Reshaping an antibody against an XdhC family protein

An aspartate in a loop of the target, an XdhC family protein from Gammaproteobacteria, meets the starting antibody Fv through both packing and backbone hydrogen bonds. All structures and outcomes here are computed predictions, untested by experiment.

Target sequence: MNIFTEAAKLEEQNCPFAMAQIVDSRGSTPRHSAQMLVRADGSIVGTIGGGMVERKVIEESLQALQERKPRLFHGRMARNGADAVGSDCGGAMSVFISGHG

Starting antibody: VH: EVQLVQSGAEVKKPGESLKISCKGSGYTSTRYWIGWVRQMPGKGLEWMGIILPELDITRYSPSFQGQVTISADKSITTAYLQWSSLKASDTAMYYCARSELGTGLYFDYWGQGTLVTVSS VL: DIVMTQTPLSSPVTLGQPASISCRSSQSLLDSDGVSALSWLQQRPGQPPRLLIYKASNRASGVPDRFSGSGAGTDFTLKISRVEAEDVGVYYCMQSFVETATFGGGTKVEIK

In silico complex, binder last:
């Protein structure tokens, strides 16, 4: 699947979308460099590694579209608690999210 | 079992305000878009707009932007459709429907409808 | 807005005979995965709409196999292989490509 093909198609159709890109990562994460397109309905093309962090990035992307303002998401994998994102080693990542449309 | 239960029929006069509701049950997630659809007497279906209660994100059809307000109270799994000043042309059946976030906006469950009658 | 055009407006059908309903969109509903954002709804007299078909060809839960959807991109068809009395009603196509939805004008299926 090609993220850039979908982005071009959505731009041609004047449909909003967000792009999410890992810009920093440390520790054990599923991915150290990845990108994901998030459509206005919350569906995606590509991945940033799945799990709870991906769900939160999708939500942040929808907020970025609503606010029409880019966001820098910082995810910390905790061993416990409500902010855990499915990692067993306390990894962290930063994801840049930009809205288009 | 999943249900969307709408508030009862309303008889109103032009200029009055109105807020109708759509309460979900049989599921606990707020990760569902809730859509509102109008059906004027003897006519087809018209899309009014959608809300994602989890994030309070609302999107309107251009024909309805500024004409109605869509809102939600996620603590009770309820979406609302409201008018500040009803017109006779608002006489219609109003339906709500849900679509799971990220599935491509197909609406698997529909409410029973709320009949709104506006006459002087 | 994406305009959805349904034909025919009315389809009188003899019991047990097939019915075929067309829907055309003003622009492609196809995503990069080859999935078309097209649903078919049934509205029986006095009832709310009911989902029949999603993503152009997938039957919703509880929908009999006499209903089938086909097509992609801009041209879509709903077929009822053998019309039964309970199939009387109005059928709508609905596009849900990305941000908003629009409906076709509806096709009334009735027994003649």
């Amino acid at each position: 699947m090609n993220i850039f093909t979908e982005a071009a198609k959505l731009e041609e159709q004047n449909c909003p979308f967000a792009m999410a890109q890992i810009v920093d990562s440390r520790g054990s994460t599923p991915r150290h460099s990845a990108q994901m397109l998030v459509r206005a309905d919350g569906s995606i093309v590509g991945t940033i590694g799945g799990g709870m962090v991906e769900r939160k990035v999708i939500e942040e992307s929808l907020q970025a579209l609503q606010e029409r303002k880019p966001r820098l998401f910082h995810g910390r994998m905790a061993r416990n608690g409500a902010d855990a994102v499915g990692s067993d080693c306390g990894g962290a990542m930063s994801v840049f999210i930009s809205g288009h449309g | 079992e999943v249900q969307l239960v709408q508030s009862g029929a309303e008889v109103k006069k032009p200029g009055e305000s109105l807020k109708i509701s759509c309460k979900g049950s049989g599921y606990t997630s707020t990760r569902y878009w809730i859509g509102w659809v109008r059906q004027m007497p003897g006519k087809g279906l018209e899309w009014m707009g959608i809300i994602l209660p989890e994030l309070d994100i609302t999107r309107y059809s251009p024909s309805f932007q500024g004409q109605v307000t869509i809102s939600a109270d996620k603590s009770i799994t309820t979406a609302y459709l409201q008018w500040s000043s009803l017109k006779a042309s608002d006489t219609a059946m109003y339906y709500c429907a849900r679509s799971e976030l990220g599935t491509g906006l197909y609406f698997d469950y529909w409410g029973q409808g709320t009949l709104v009658t506006v006459s002087s | 807005d994406i305009v959805m055009t349904q034909t025919p407006l009315s389809s009188p059908v003899t019991l047990g005979q097939p019915a075929s309903i067309s829907c055309r969109s003003s622009q492609s509903l196809l995503d990069s995965d080859g999935v078309s954002a097209l649903s078919w709804l049934q509205q029986r007299p006095g009832q709310p709409p009911r989902l029949l078909i999603y993503k152009a060809s997938n039957r919703a839960s509880g929908v009999p196999d006499r209903f089938s959807g086909s097509g992609a991109g801009t041209d879509f068809t709903l077929k009822i292989s053998r019309v039964e009395a309970e199939d009387v009603g109005v059928y709508y196509c609905m596009q849900s490509f990305v941000e908003t939805a629009t409906f076709g004008g509806g096709t009334k299926v009735e027994i003649k």

Antibody residues are marked HC (heavy chain) or LC (light chain) and numbered sequentially along each chain; unmarked residues belong to the target. The aspartate is Asp41. The HC faces its loop and the helix spanning Arg55 to Gln66, while the LC faces the helix bearing Glu6, Lys9 and Gln13 and the loop after it. Each variant is made from, and compared with, the working design, the best so far.

Q: What follows from HC leucine 55 to threonine, HC arginine 59 to isoleucine, HC glycine 102 to tyrosine and LC serine 28 to tyrosine?

A: A large predicted loss. HC Leu55 originally lies against Glu59 and Leu62, while HC Arg59 and HC Gly102 hydrogen-bond to the backbones of Ala40 and Asp41, respectively. Isoleucine lacks arginine's donor groups, and tyrosine may crowd the loop, but the variant cannot be placed reliably.

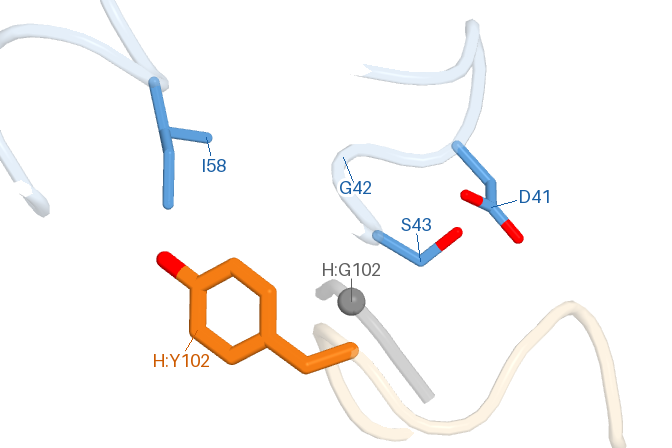
HC glycine 102 to tyrosine, overlaid on the earlier pose near Asp41 and Gly42, with the old side chain gray, the new orange and target residues blue. In every panel, a dashed line is a polar contact in that particular model; the text follows the consensus of the predictions, so the two can differ.

Q: What about HC tryptophan 33 to histidine, HC leucine 105 to tyrosine, LC serine 32 to asparagine and LC aspartate 33 to isoleucine?

A: The variant is far inferior by the score. HC Trp33 and HC Leu105 normally rest against Asp41, and LC Ser32 hydrogen-bonds to Glu6. Both patches may be disturbed, though the new contacts are uncertain.

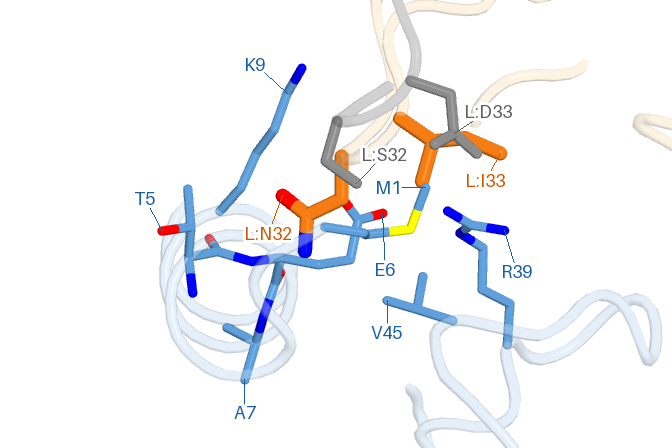
LC serine 32 to asparagine and LC aspartate 33 to isoleucine, overlaid near Met1 and Glu6.

Q: How do HC isoleucine 57 to leucine, HC arginine 59 to histidine, HC leucine 101 to isoleucine and HC glycine 102 to arginine fare?

A: They are computed to be unfavorable, with no dependable pose. In the working design, HC Ile57 covers Leu62 and Gln66. Leucine may fit there differently, and histidine may fall short of the Ala40 backbone that HC Arg59 reaches.

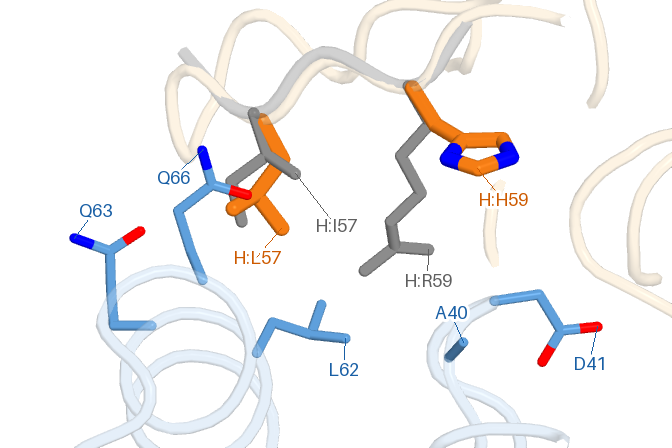
HC isoleucine 57 to leucine and HC arginine 59 to histidine, overlaid near Ala40, Leu62 and Gln66.

Q: What comes of HC leucine 55 to tyrosine, HC isoleucine 57 to threonine, LC serine 32 to tyrosine and LC aspartate 33 to methionine?

A: The predicted loss is large, and the binding geometry is unresolved. The edits replace the aliphatic pair on Leu62 and put a bulky ring where LC Ser32 meets Glu6. Either change could be costly.

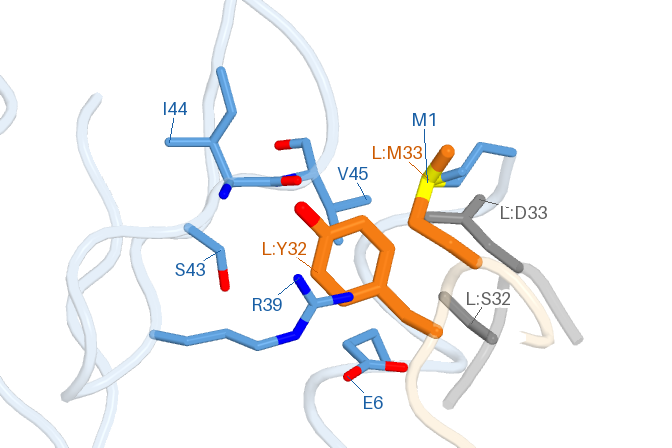
LC serine 32 to tyrosine and LC aspartate 33 to methionine, overlaid near Met1, Glu6 and Arg39.

Q: And HC glutamate 54 to arginine, HC leucine 101 to proline, LC aspartate 31 to threonine and LC glutamate 99 to tyrosine?

A: This set is far inferior by the score. Arginine could relieve the repulsion between HC Glu54 and Glu59, but no trustworthy pose shows it doing so. Proline may distort CDR-H3, or tyrosine may fit poorly where LC Glu99 meets Pro16.

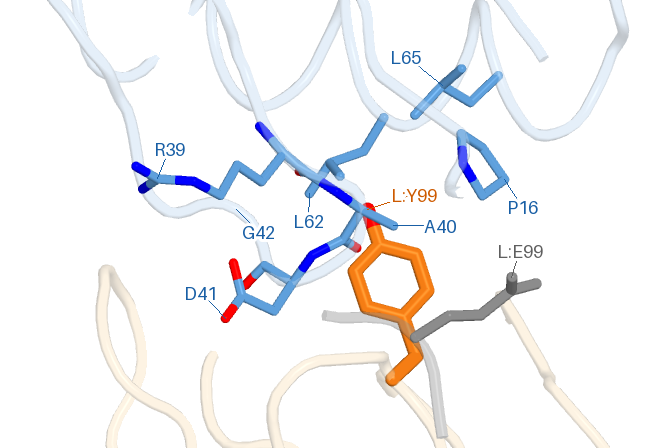
LC glutamate 99 to tyrosine, overlaid near Pro16 and Ala40.

Q: What does HC leucine 101 to histidine do alone?

A: It brings a large predicted loss and an uncertain pose. The leucine only grazes Asp41, Gly42 and Leu62, so its contacts do not explain the size of the effect. It may help shape CDR-H3.

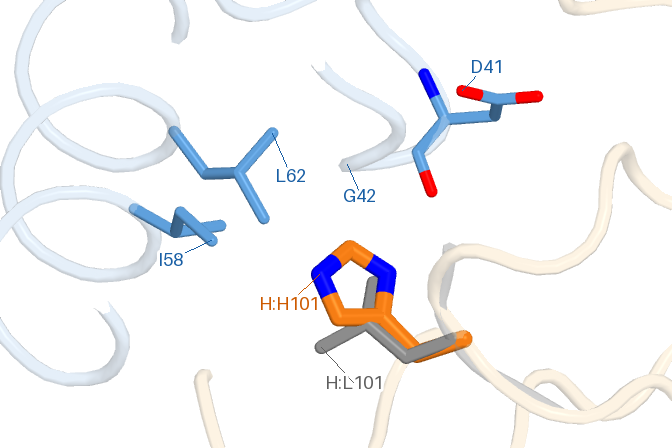
HC leucine 101 to histidine, overlaid near Asp41, Gly42 and Leu62.

Q: How does HC leucine 105 to asparagine compare with the working design?

A: It is computed to be strongly unfavorable. This CDR-H3 leucine sits against Asp41, and a smaller polar amide probably cannot supply the same packing surface. Where the asparagine would settle is unclear.

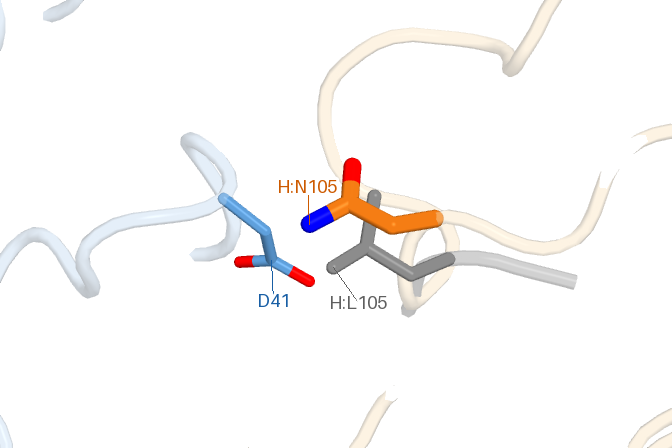
HC leucine 105 to asparagine, with Asp41.

Q: What happens with HC threonine 103 to lysine and LC leucine 30 to asparagine?

A: The pair gives a predicted gain, and both edits enter the working design. HC position 103 has no lasting target contact before or after, and LC position 30 keeps its backbone hydrogen bond to Lys9. These contacts leave the gain unexplained.

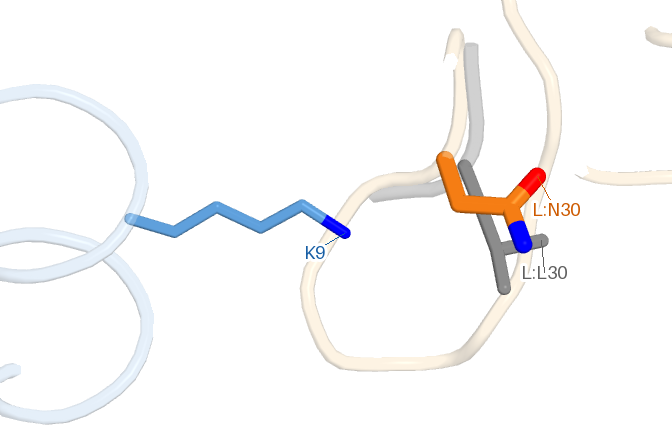
LC leucine 30 to asparagine, with Lys9.

Q: What is the effect of HC glutamate 54 to isoleucine with HC leucine 55 to tyrosine?

A: The variant is far inferior by the score and has no reliable placement. HC Leu55 lies on Glu59 and Leu62, with a backbone hydrogen bond to Gln63. Disturbing this CDR-H2 fit may outweigh removing a negative charge near Glu59.

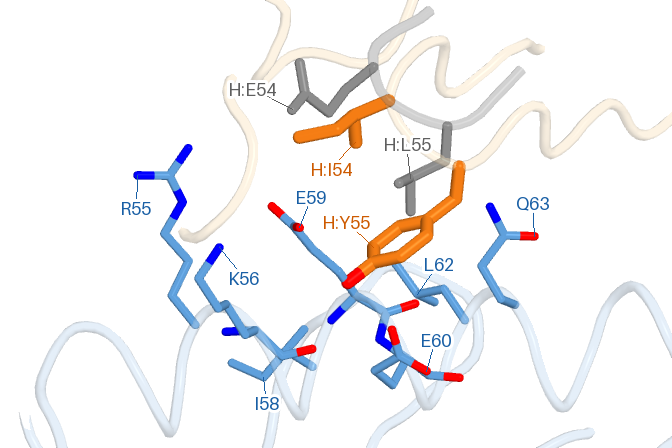
HC leucine 55 to tyrosine and HC glutamate 54 to isoleucine, overlaid near Glu59, Leu62 and Gln63.

Q: How about HC tryptophan 33 to arginine with LC asparagine 30 to tryptophan?

A: A large predicted loss results, with the new contacts unknown. Arginine might seem a natural partner for Asp41, but HC Trp33 presses against that residue and bonds to its backbone, a role that charge may not replace. The added LC bulk near Lys9 could also contribute.

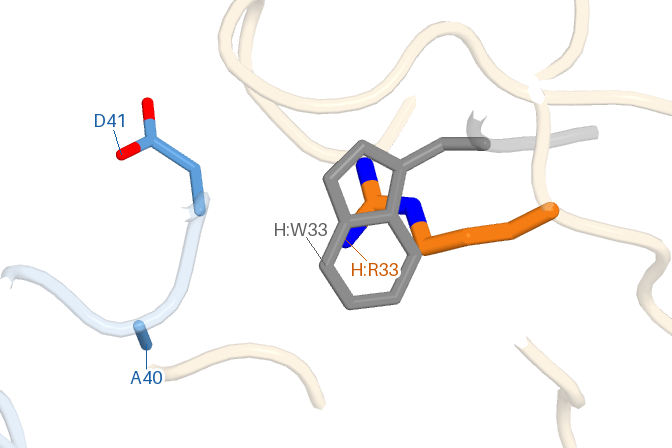
HC tryptophan 33 to arginine, with Ala40 and Asp41.

Q: What follows from HC glycine 104 to leucine?

A: It is computed to be highly unfavorable, and the pose becomes doubtful. The glycine backbone hydrogen-bonds to Asp41. Adding a side chain probably blocks that close approach or restricts the turn of the loop.

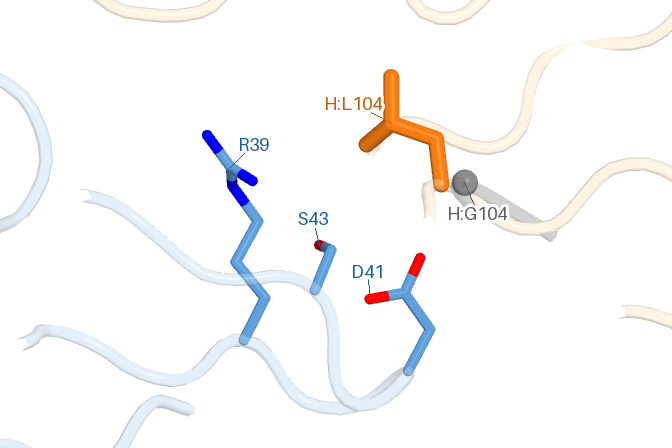
HC glycine 104 to leucine, with Arg39, Asp41 and Ser43.

Q: How do HC tryptophan 33 to tyrosine and LC glutamate 99 to threonine fare?

A: They are far inferior by the score, with no credible pose. Tyrosine stays aromatic but places its donor differently, so it may miss the Asp41 backbone. The shorter threonine may also lose the LC contact with Pro16.

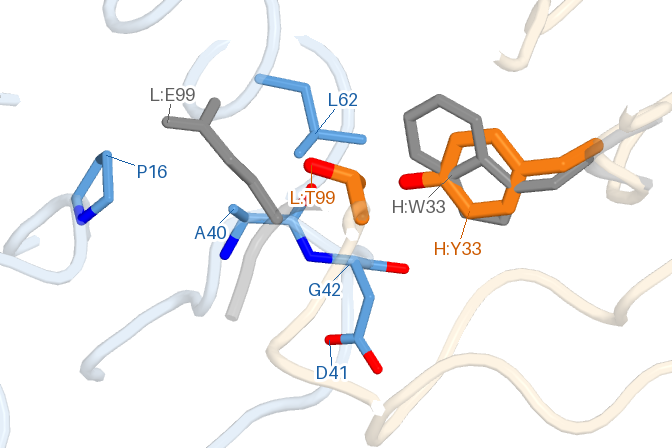
LC glutamate 99 to threonine and HC tryptophan 33 to tyrosine, overlaid near Pro16 and Asp41.

Q: What about HC isoleucine 57 to valine, HC glycine 102 to asparagine, HC glycine 104 to proline and LC aspartate 33 to leucine?

A: The predicted loss is large, and the complex is poorly defined. Both glycines bond to Asp41 through their backbones, and proline, rigid and lacking an amide hydrogen, could disrupt that arrangement. The packing of HC Ile57 against Leu62 and Gln66, and of LC Asp33 against Met1, may suffer too.

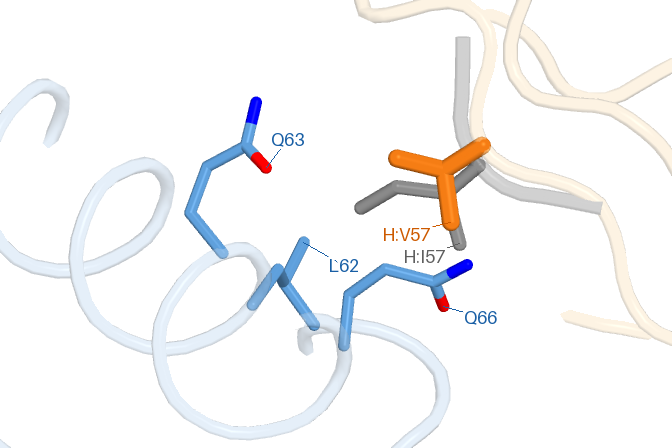
HC isoleucine 57 to valine, overlaid near Leu62, Gln63 and Gln66.

Q: What comes of HC arginine 31 to aspartate, LC aspartate 31 to asparagine, LC alanine 37 to lysine and LC valine 98 to lysine?

A: The variant is superior by the score and becomes the working design. HC Arg31 pairs with Glu59 but sits against the positive Arg55; HC Asp31 instead forms a salt bridge with Arg55, and HC Thr30 gains a backbone hydrogen bond there. LC Lys98 keeps valine's contact with Cys15 and adds a bond to the Gln13 backbone.

These changes seem to outweigh the costs, though no edit is isolated. LC Asn31 gives up the aspartate's salt bridge to Arg39, backbone bond to Lys9 and contact with Met1. LC Lys37 brings positive charge near Arg39, and HC Leu105 loses a backbone bond to Asp41.

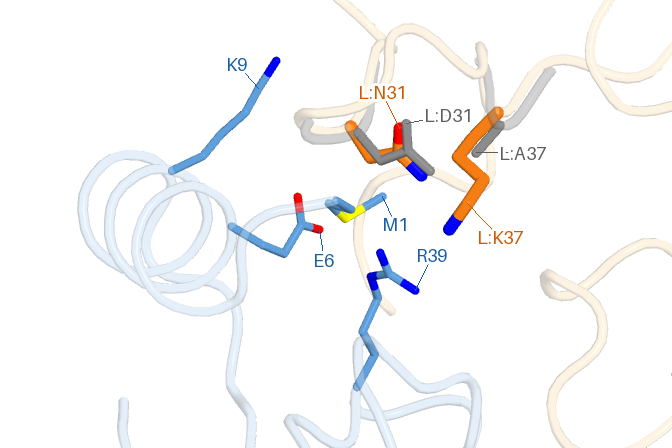
LC aspartate 31 to asparagine and LC alanine 37 to lysine, with Met1, Lys9 and Arg39.

Q: What does LC asparagine 31 to threonine do?

A: It is about level by the score, so the asparagine stays. Threonine rests against Arg39, whereas asparagine only brushes Glu6, Lys9 and Arg39. The closer contact apparently adds little.

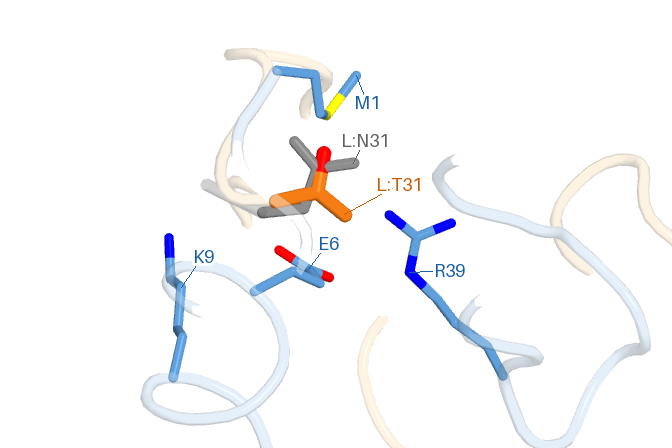
LC asparagine 31 to threonine, with Glu6, Lys9 and Arg39.

Q: And LC asparagine 31 to glycine, LC serine 32 to threonine, LC lysine 37 to serine and LC glutamate 99 to aspartate?

A: Together they give a predicted loss. LC Thr32 keeps a hydrogen bond to Glu6 but lacks serine's backbone bond, and LC Asn30 loses its bond to Lys9. LC Gly31 makes no lasting contact, while LC Asp99 still meets Pro16. A shift in CDR-L1 may cost more than removing the charge near Arg39 returns.

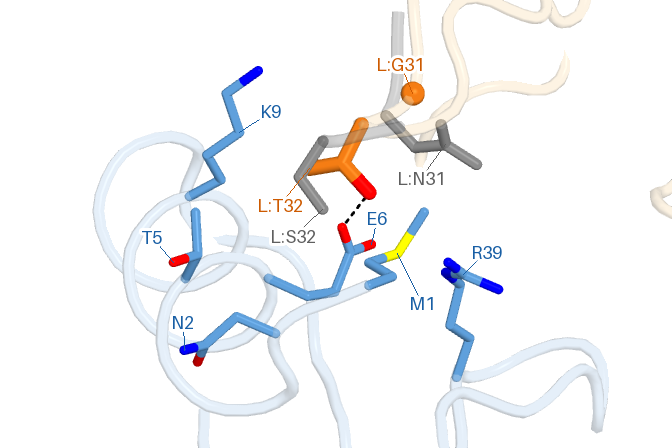
LC serine 32 to threonine and LC asparagine 31 to glycine, with Met1, Glu6 and Lys9.

Q: What happens with HC aspartate 31 to tyrosine, LC asparagine 30 to leucine, LC asparagine 31 to threonine and LC lysine 37 to alanine?

A: The variant is inferior by the score. HC Tyr31 leans on Glu59, but the salt bridge and the HC Thr30 bond to Arg55 disappear. That is a plausible cause, since LC Leu30 still bonds to Lys9, LC Thr31 alone is neutral and LC Ala37 removes a like charge. Reversing the earlier edit at LC position 30 may also matter.

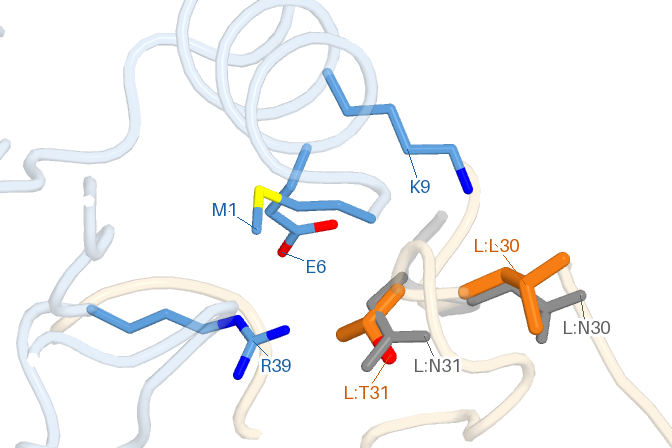
LC asparagine 31 to threonine and LC asparagine 30 to leucine, with Glu6, Lys9 and Arg39.

Q: How does LC phenylalanine 97 to leucine fare?

A: It is computed to be favorable and is kept. Phenylalanine touches Lys9 and Gln13, while leucine retains only Gln13, and the backbone bond of LC Asn30 moves from Lys9 to Gln13. The smaller CDR-L3 side chain may let the LC settle better against the helix.

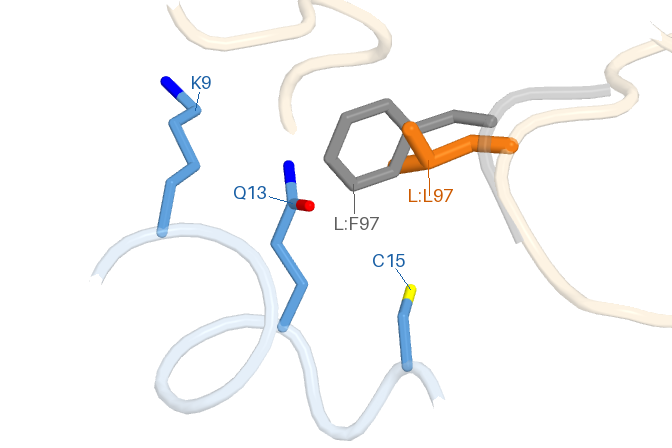
LC phenylalanine 97 to leucine, with Lys9, Gln13 and Cys15.

This last variant is the best overall, far superior to the start by the score and with a confidently predicted interface. It carries HC Asp31, HC Lys103, LC Asn30, LC Asn31, LC Lys37, LC Leu97 and LC Lys98.

Final antibody: VH: EVQLVQSGAEVKKPGESLKISCKGSGYTSTDYWIGWVRQMPGKGLEWMGIILPELDITRYSPSFQGQVTISADKSITTAYLQWSSLKASDTAMYYCARSELGKGLYFDYWGQGTLVTVSS VL: DIVMTQTPLSSPVTLGQPASISCRSSQSLNNSDGVSKLSWLQQRPGQPPRLLIYKASNRASGVPDRFSGSGAGTDFTLKISRVEAEDVGVYYCMQSLKETATFGGGTKVEIK

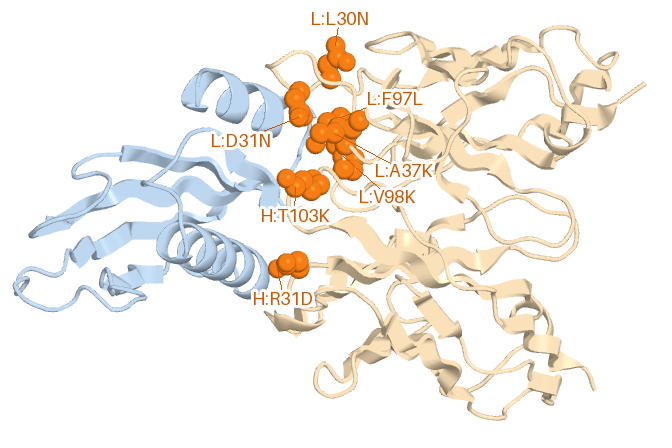
The final complex, with the target pale blue, the antibody pale orange and side chains that differ from the start as orange spheres.

The predictions favor holding the Asp41 loop through packing and backbone hydrogen bonds: HC Trp33 and HC Leu105 against the aspartate, glycines at HC positions 102 and 104, and HC Arg59 reaching Ala40. Single edits argue against bulk at HC Gly104 and polar replacements for HC Leu101 or HC Leu105. The case for the other residues rests on contacts and grouped edits.

Along the neighboring helix, they favor an acid at HC position 31 facing Arg55, and the aliphatic HC Leu55 and HC Ile57 over Leu62. On the other side, they favor the small LC Ser32 at Glu6, leucine over phenylalanine at LC position 97, LC Lys98 reaching the Gln13 backbone and LC Glu99 beside Pro16. LC position 31 accepts asparagine or threonine. Every variant that introduces tyrosine or tryptophan is a predicted loss, although each carries other edits, and easing a like-charge contact brings no net predicted gain when packing or hydrogen bonds are given up with it.